Designing an antibody Fv against ArsD

The starting design is an antibody Fv that the model cannot place reliably on its target, the arsenical resistance operon repressor ArsD from Syntrophothermus. Nothing here is tested at the bench: all structures and effects on binding are computed.

Target: MADEKVLVEVFDGKAVAIGCGCSAPCGSDEGCGADISWKEATEKLACDLSRTYGEKVEVKYVDTREKGIKAYPMIQRLAEVGYPFPIISIGGKPRLAGAIDVEQIQSMLDEVLSA

Starting design: VH: DVQLQESGPSLVKPSQTLSLTCSVTGDSLDGDRWSWIRKFPGNRLEYMGYVYSSGRARYNPSLKSRISITRDTSKNQYYLDLNSVTTEDTATYYCANDFFGYWGQGTLVTVSA VL: DIVLTQSPATLSVTPGNSVSLSCRASQSIYMNLHWYQQKSHESPRLLIKYAITRVSGIPSRFRGRGRGTRFRLSINSVETEDFGMYFCQQLLSHPYTFGGGTKLEIK

The predicted pose of the binder on its target:
Amino acid sequence: MADEKVLVEVFDGKAVAIGCGCSAPCGSDEGCGADISWKEATEKLACDLSRTYGEKVEVKYVDTREKGIKAYPMIQRLAEVGYPFPIISIGGKPRLAGAIDVEQIQSMLDEVLSA
Amino acid sequence: DVQLQESGPSLVKPSQTLSLTCSVTGDSLDGDRWSWIRKFPGNRLEYMGYVYSSGRARYNPSLKSRISITRDTSKNQYYLDLNSVTTEDTATYYCANDFFGYWGQGTLVTVSA
Amino acid sequence: DIVLTQSPATLSVTPGNSVSLSCRASQSIYMNLHWYQQKSHESPRLLIKYAITRVSGIPSRFRGRGRGTRFRLSINSVETEDFGMYFCQQLLSHPYTFGGGTKLEIK
């Protein structure tokens, strides 16, 4: 009898072009233009989900820049139509983009695990 | 092409339950979340909550236990129940898939004695 | 809840001139902002998704920019069909709140 974990994949990739397009002054260092480490955010997500789900859920960070986006055709398609990284798959299906929302991920995991 | 259509009464008395139906055509409810949003007089929009195809729902805390959002996947419909309404619940109610930007045409519900 | 503050509340413009509308979030929402147009008697129409990406069929005179807490919607050379309400919505965390709107009206 095979035990299956639900896989949460956080895909990272080439950032959307960054500029001083927000209202903050370009010298302020707050609320504008800062890079977000989705790798670090994924590590935090993994900790949070481990507390709730234990070994039923596995979290994996995937940097699409390492192999190139063409290695990930479904993710490439979503990025091309305007979904910003991170793109998050749950159970092998992309479900979320643009942020890591732990509560929304938990809601989807609860749905998948109760099946 | 996805279309959403709200239906239900246009007039509800205070203390009653407002009940609306959203019928979805051109896509199935499966795999998505489906929302209710309302617009008050004065052009303020309030996100009320959503339901997943599984039936799991999430509600704006401002509505607390007054709200219920449910669905029937065999009919490709989802529903809003808002309990104990007052005149402050008078609004245009929209069903929407706000992730993809699909909105129904809206239905005005007036709460009046 | 994440609060979105739109300014100005009303913006009067002569057709042919350009405008810029502001939306500010109470905390960073990264790129998780949509811009909507709503004309009288119509449903909201999605113009810009994820802060900068125009939806198919939206004219190029509409341009979104920003990330984090501060966002702008620009309309170059406003046309008479552009008058109406403009709303921003954040999609970072539930509840997915809206700004108070900017009314774009003819001067």

Heavy-chain residues carry the prefix H:, light-chain residues L:, and target residues none. Numbering runs sequentially along each chain. Each round is compared with the working design, the best so far, which changes only when a replacement is kept.

Round 1. Problem: What does Y to K at position H:52, in CDR-H2, do? Solution: Predicted affinity decreases. An aromatic ring gives way to a flexible, positive chain, but neither version settles on the target, so no contact explains the loss.

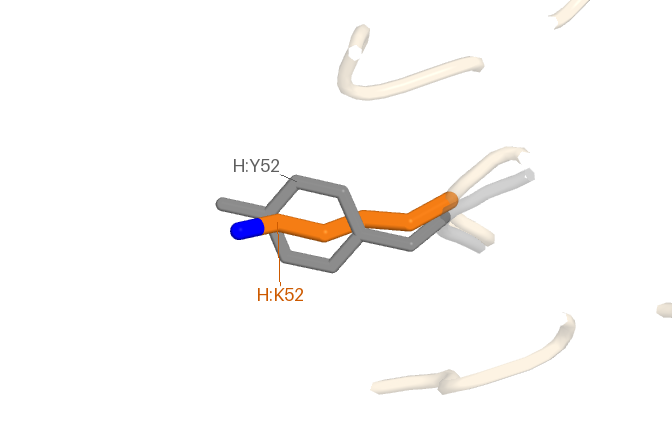
Y to K at H:52, with the old binder overlaid on the new pose, old side chain gray, new one orange, and no target residue (blue in other close-ups) near enough to draw. Here and below, any dashes link polar atoms that lie close in one sampled model; the text counts only contacts that most of the models share.

Round 2. Problem: How does Y to R at position L:50, in CDR-L2, fare? Solution: The calculation disfavors it. Arginine keeps a flat end group but adds charge and flexibility, and the Fv's placement stays uncertain.

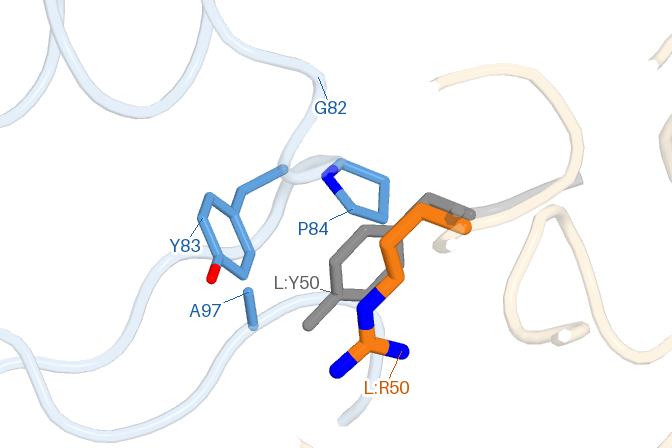
Y to R at L:50, with target G82, Y83, P84 and A97.

Round 3. Problem: What follows from L to D at position L:92, in CDR-L3? Solution: This is a predicted loss. Aspartate is much harder to bury than leucine, though without a dependable pose that explanation is a guess.

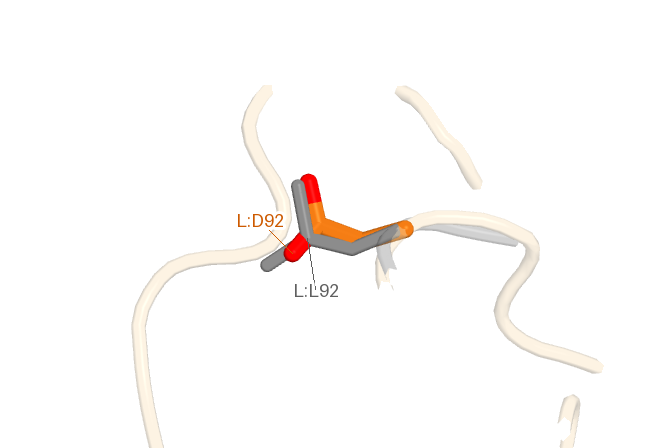
L to D at L:92, with the old binder overlaid on the new pose and no target residue in range.

Round 4. Problem: What happens with R to K at position H:58, in CDR-H2, together with Y to L at position L:50? Solution: The pair is expected to hurt. One replacement preserves charge and the other hydrophobicity, but their effects cannot be separated, and the pose remains unresolved.

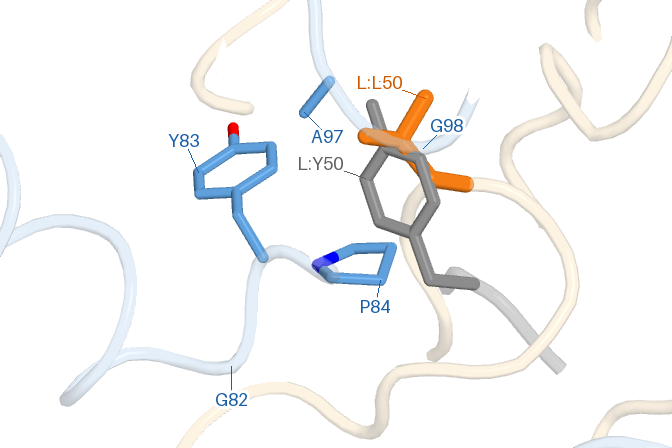
Y to L at L:50, with target G82, Y83, P84, A97 and G98.

Round 5. Problem: How does N to K at position L:32, in CDR-L1, compare? Solution: It is computed to be unfavorable. A compact, neutral amide becomes long and charged, with no trustworthy contacts to show why that matters.

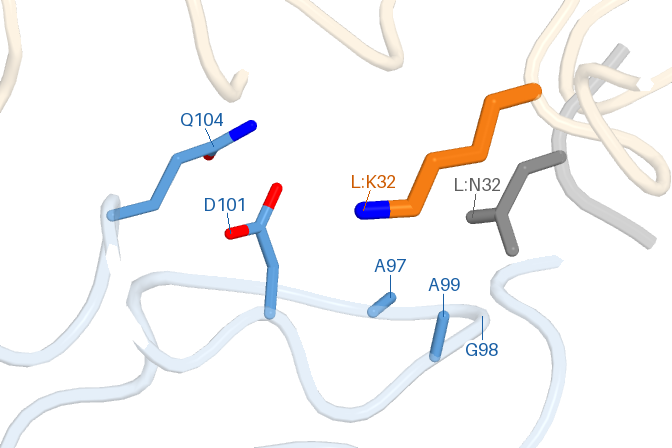
N to K at L:32, with target A97, G98, A99, D101 and Q104.

Round 6. Problem: What about Y to R at position L:30, also in CDR-L1? Solution: Predicted affinity falls. Exchanging this ring for a positive side chain leaves the Fv without a defined place to sit, and the cause of the drop is unclear.

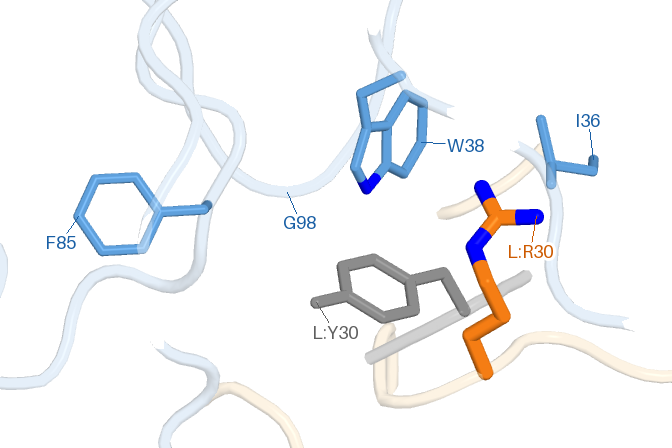
Y to R at L:30, with target I36, W38, F85 and G98.

Round 7. Problem: What is the effect of S to D at position H:54, in CDR-H2? Solution: The result is a predicted loss. The added negative charge may be unwelcome, but the complex is too uncertain to identify a repelling partner.

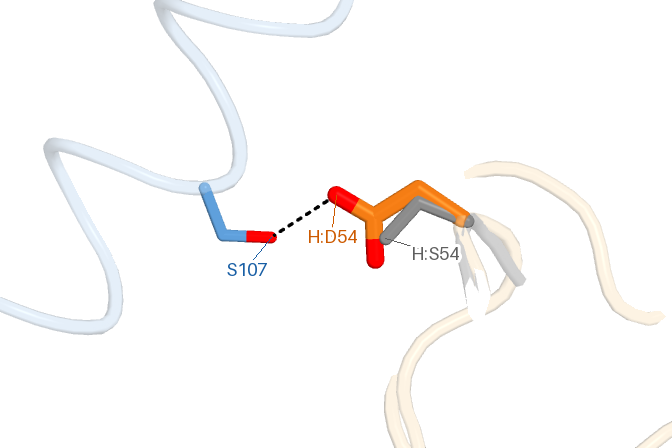
S to D at H:54, with the old binder overlaid on the new pose and target S107.

Round 8. Problem: What comes of Y to W at position H:52? Solution: Predicted affinity is about unchanged, so tyrosine stays. The pose is still undetermined, although the contrast with lysine suggests that this position prefers an aromatic ring.

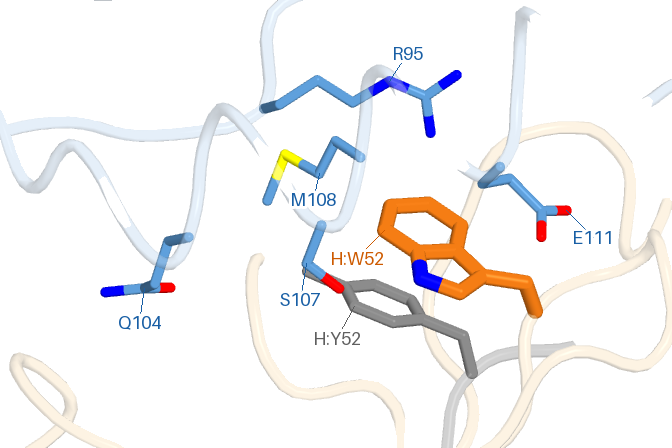
Y to W at H:52, with target R95, Q104, S107, M108 and E111.

Round 9. Problem: How is S to R at position H:54 judged? Solution: It is computed to be roughly neutral and is not kept. Arginine is tolerated better than aspartate, hinting that charge matters more than size here, but no firm pose emerges.

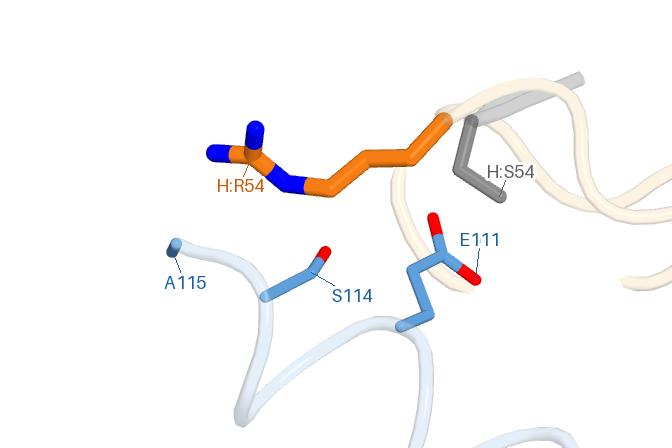
S to R at H:54, with target E111, S114 and A115.

Round 10. Problem: What does T to I at position L:53, in CDR-L2, do? Solution: It brings a large predicted gain and enters the working design. The Fv now adopts a well-defined pose, with L:I53 resting against V81, at a helix end, and the loop residues G82 and Y83. Isoleucine keeps threonine's branched shape but trades the hydroxyl for more hydrocarbon, which plausibly suits this nonpolar patch.

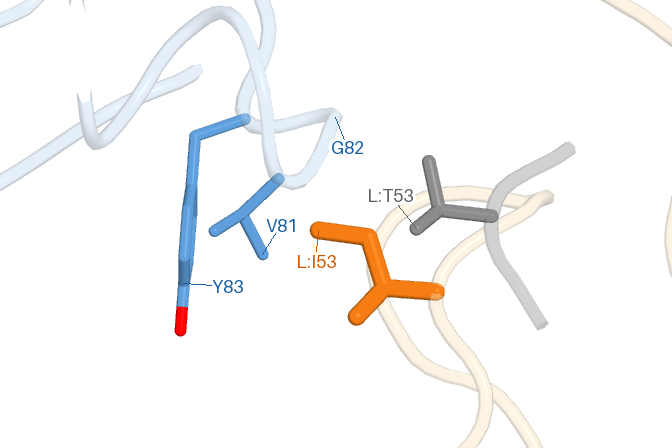
T to I at L:53, with target V81, G82 and Y83.

Round 11. Problem: What follows from R to N at position H:58? Solution: Predicted affinity decreases sharply. H:R58 forms salt bridges with D101 and E103 and lies along E103. Asparagine has neither the charge nor the reach, and the defined pose disappears, suggesting that these bridges anchor the heavy chain.

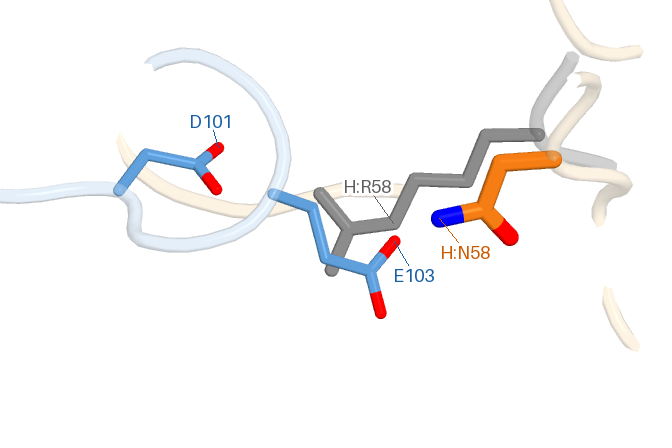
R to N at H:58, with the variant overlaid on the earlier pose and target D101 and E103.

Round 12. Problem: How does Y to N at position L:30 fare? Solution: The calculation sees little difference, and tyrosine remains. Its ring leans on I36 and W38, whereas asparagine only grazes W38, P84, F85 and G98. Losing that packing seems to cost little, or is offset by the faint new contacts.

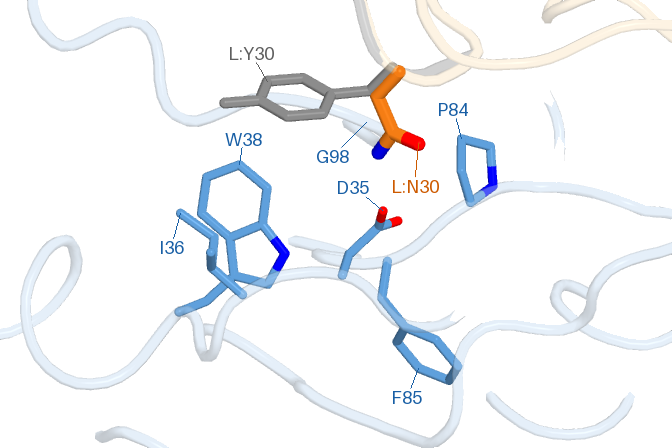
Y to N at L:30, with target D35, I36, W38, P84, F85 and G98.

Round 13. Problem: What happens with F to W at position H:99, in CDR-H3, plus L to F at position L:92? Solution: The pair is favored by the calculation, and both are kept. H:F99 has no consistent partner, while H:W99 brushes Q104. L:L92 only skims A99, while L:F92 sits firmly against it. The larger side chains probably fill spare room, but neither can be credited alone.

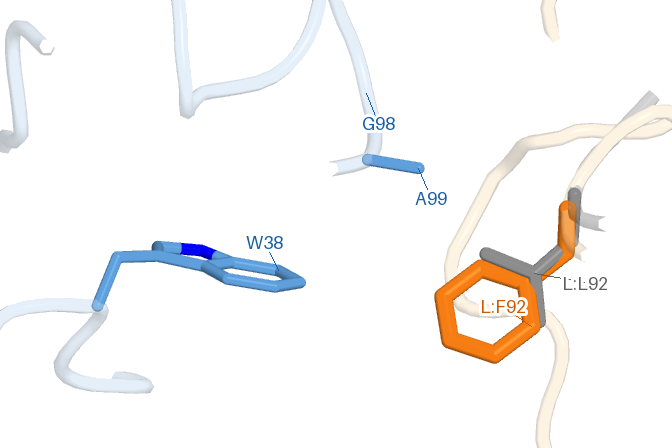
L to F at L:92, with target W38, G98 and A99.

Round 14. Problem: What is the effect of R to H at position H:58? Solution: It is expected to hurt badly. Histidine still lies against E103 and hydrogen-bonds to it, but both salt bridges vanish and the pose moves. A shorter, mostly neutral ring appears to be a poor match for the acidic pair.

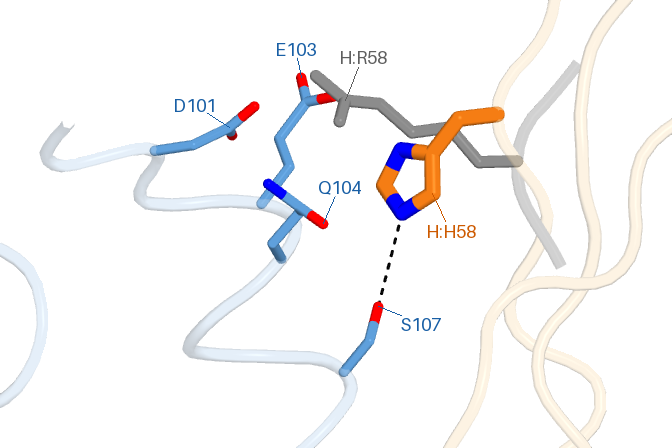
R to H at H:58, with target D101, E103, Q104 and S107.

Round 15. Problem: What comes of Y to K at position L:50? Solution: This is a large predicted loss. L:Y50 nestles against Y83, P84 and A97, and with lysine the model can no longer place the Fv reliably. That surface likely wants a broad, uncharged ring, consistent with the earlier arginine and leucine variants.

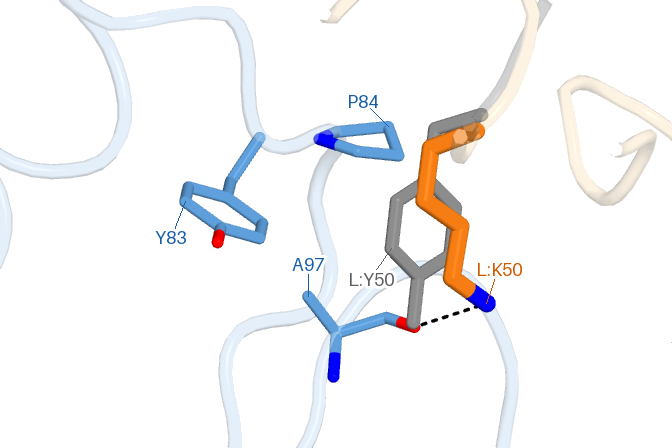
Y to K at L:50, with target Y83, P84 and A97.

Round 16. Problem: How does R to K at position H:58 do on its own? Solution: It is strongly disfavored by the calculation. Lysine retains the salt bridge to E103 but loses the one to D101, along with the packing against E103. Charge alone seems insufficient: arginine's wide guanidinium group can engage both carboxylates, as none of its substitutes does.

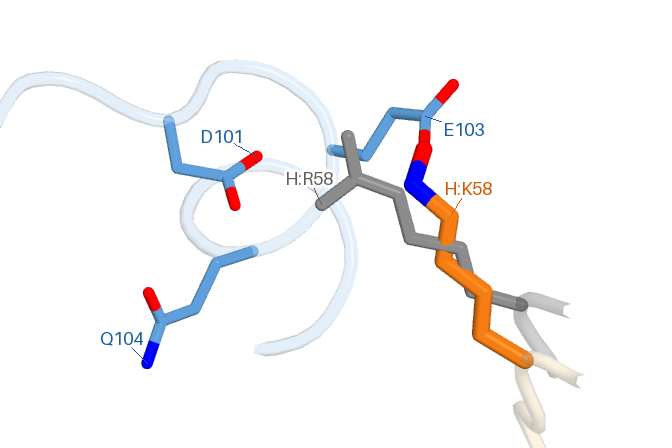
R to K at H:58, with target D101, E103 and Q104.

Round 17. Problem: What about I to S at position L:52, in CDR-L2? Solution: The replacement is computed to be unfavorable. L:I52 presses against the target's I18, which the small, polar serine hardly reaches. H:R56 also loses its hydrogen bond to Q106, so weaker hydrophobic contact here may loosen the fit elsewhere.

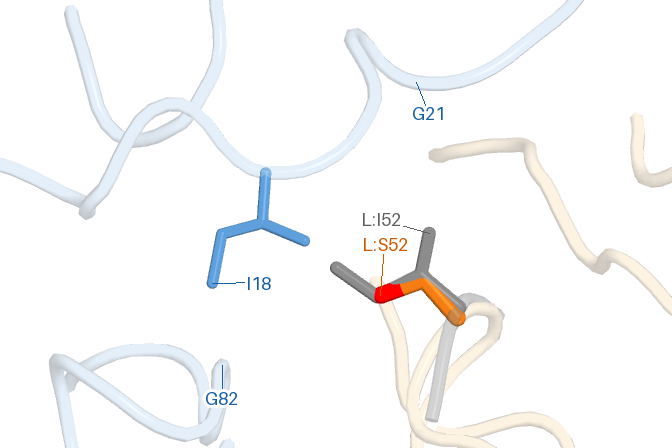
I to S at L:52, with target I18, G21 and G82.

Round 18. Problem: What does Y to N at position L:30 do in the present working design? Solution: Predicted affinity increases greatly, and the replacement is kept. In place of tyrosine's packing on I36 and W38, L:N30 hydrogen-bonds to the backbone of F85 and G98 and fits against G98. L:F92 now reaches W38, H:W99 meets L96, and L:N32 moves its hydrogen bond from the backbone of G98 to that of A97. Since this replacement makes little difference in round 12, its value appears to depend on the pair from round 13, perhaps because L:F92 takes over the surface that tyrosine vacates.

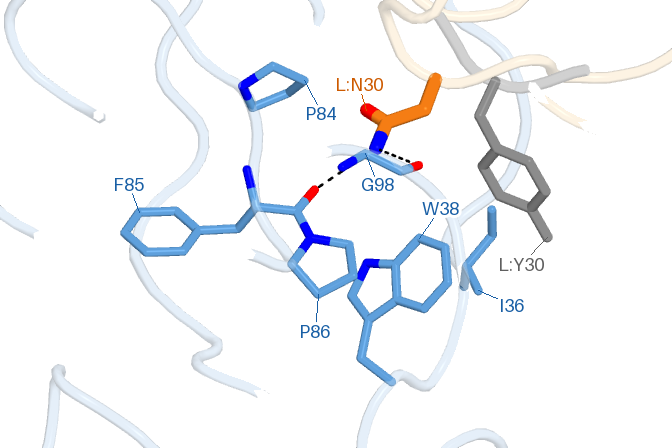
Y to N at L:30, with target I36, W38, P84, F85, P86 and G98.

The best design overall carries H:W99, L:N30, L:I53 and L:F92. It has a well-defined modelled interface and a large predicted gain over the start.

Final design: VH: DVQLQESGPSLVKPSQTLSLTCSVTGDSLDGDRWSWIRKFPGNRLEYMGYVYSSGRARYNPSLKSRISITRDTSKNQYYLDLNSVTTEDTATYYCANDWFGYWGQGTLVTVSA VL: DIVLTQSPATLSVTPGNSVSLSCRASQSINMNLHWYQQKSHESPRLLIKYAIIRVSGIPSRFRGRGRGTRFRLSINSVETEDFGMYFCQQLFSHPYTFGGGTKLEIK

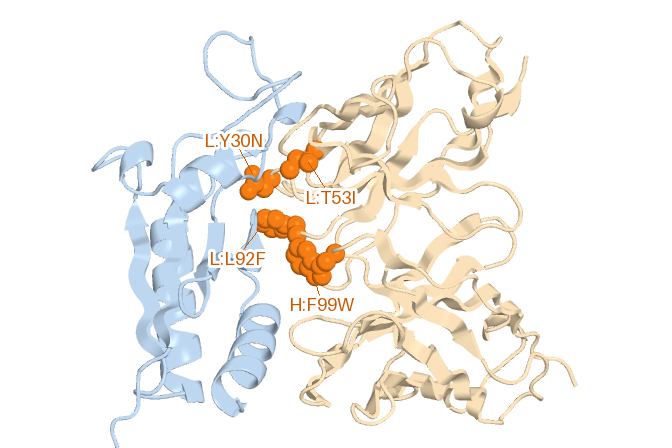
The final complex, with the target pale blue, the binder pale orange and side chains that differ from the start as orange spheres.

So what does ArsD want from a binder? The predictions favor nonpolar coverage by CDR-L2: L:I53 on V81, G82 and Y83, the ring of L:Y50 on Y83, P84 and A97, and L:I52 on I18. Nearby, they favor small amides at L:30 and L:32 for bonding to the backbone of F85, A97 and G98. The benefit of L:N30 appears in the company of the large aromatics L:F92, covering I36, W38 and A99, and H:W99, against L96.

On the acidic side, the predictions strongly favor arginine at H:58, bridging D101 and E103. In the final model, H:Y52 supplies a ring against S107 and M108 and a hydrogen bond to Q104, while H:R56 pairs with D110 and the backbone of H:S54 bonds to E111.

The calculations argue against replacing H:R58, even with lysine, putting positive charge at L:50, or shrinking L:I52 to serine. With less structural support, they also disfavor lysine at H:52 or L:32, arginine at L:30, and aspartate at H:54 or L:92.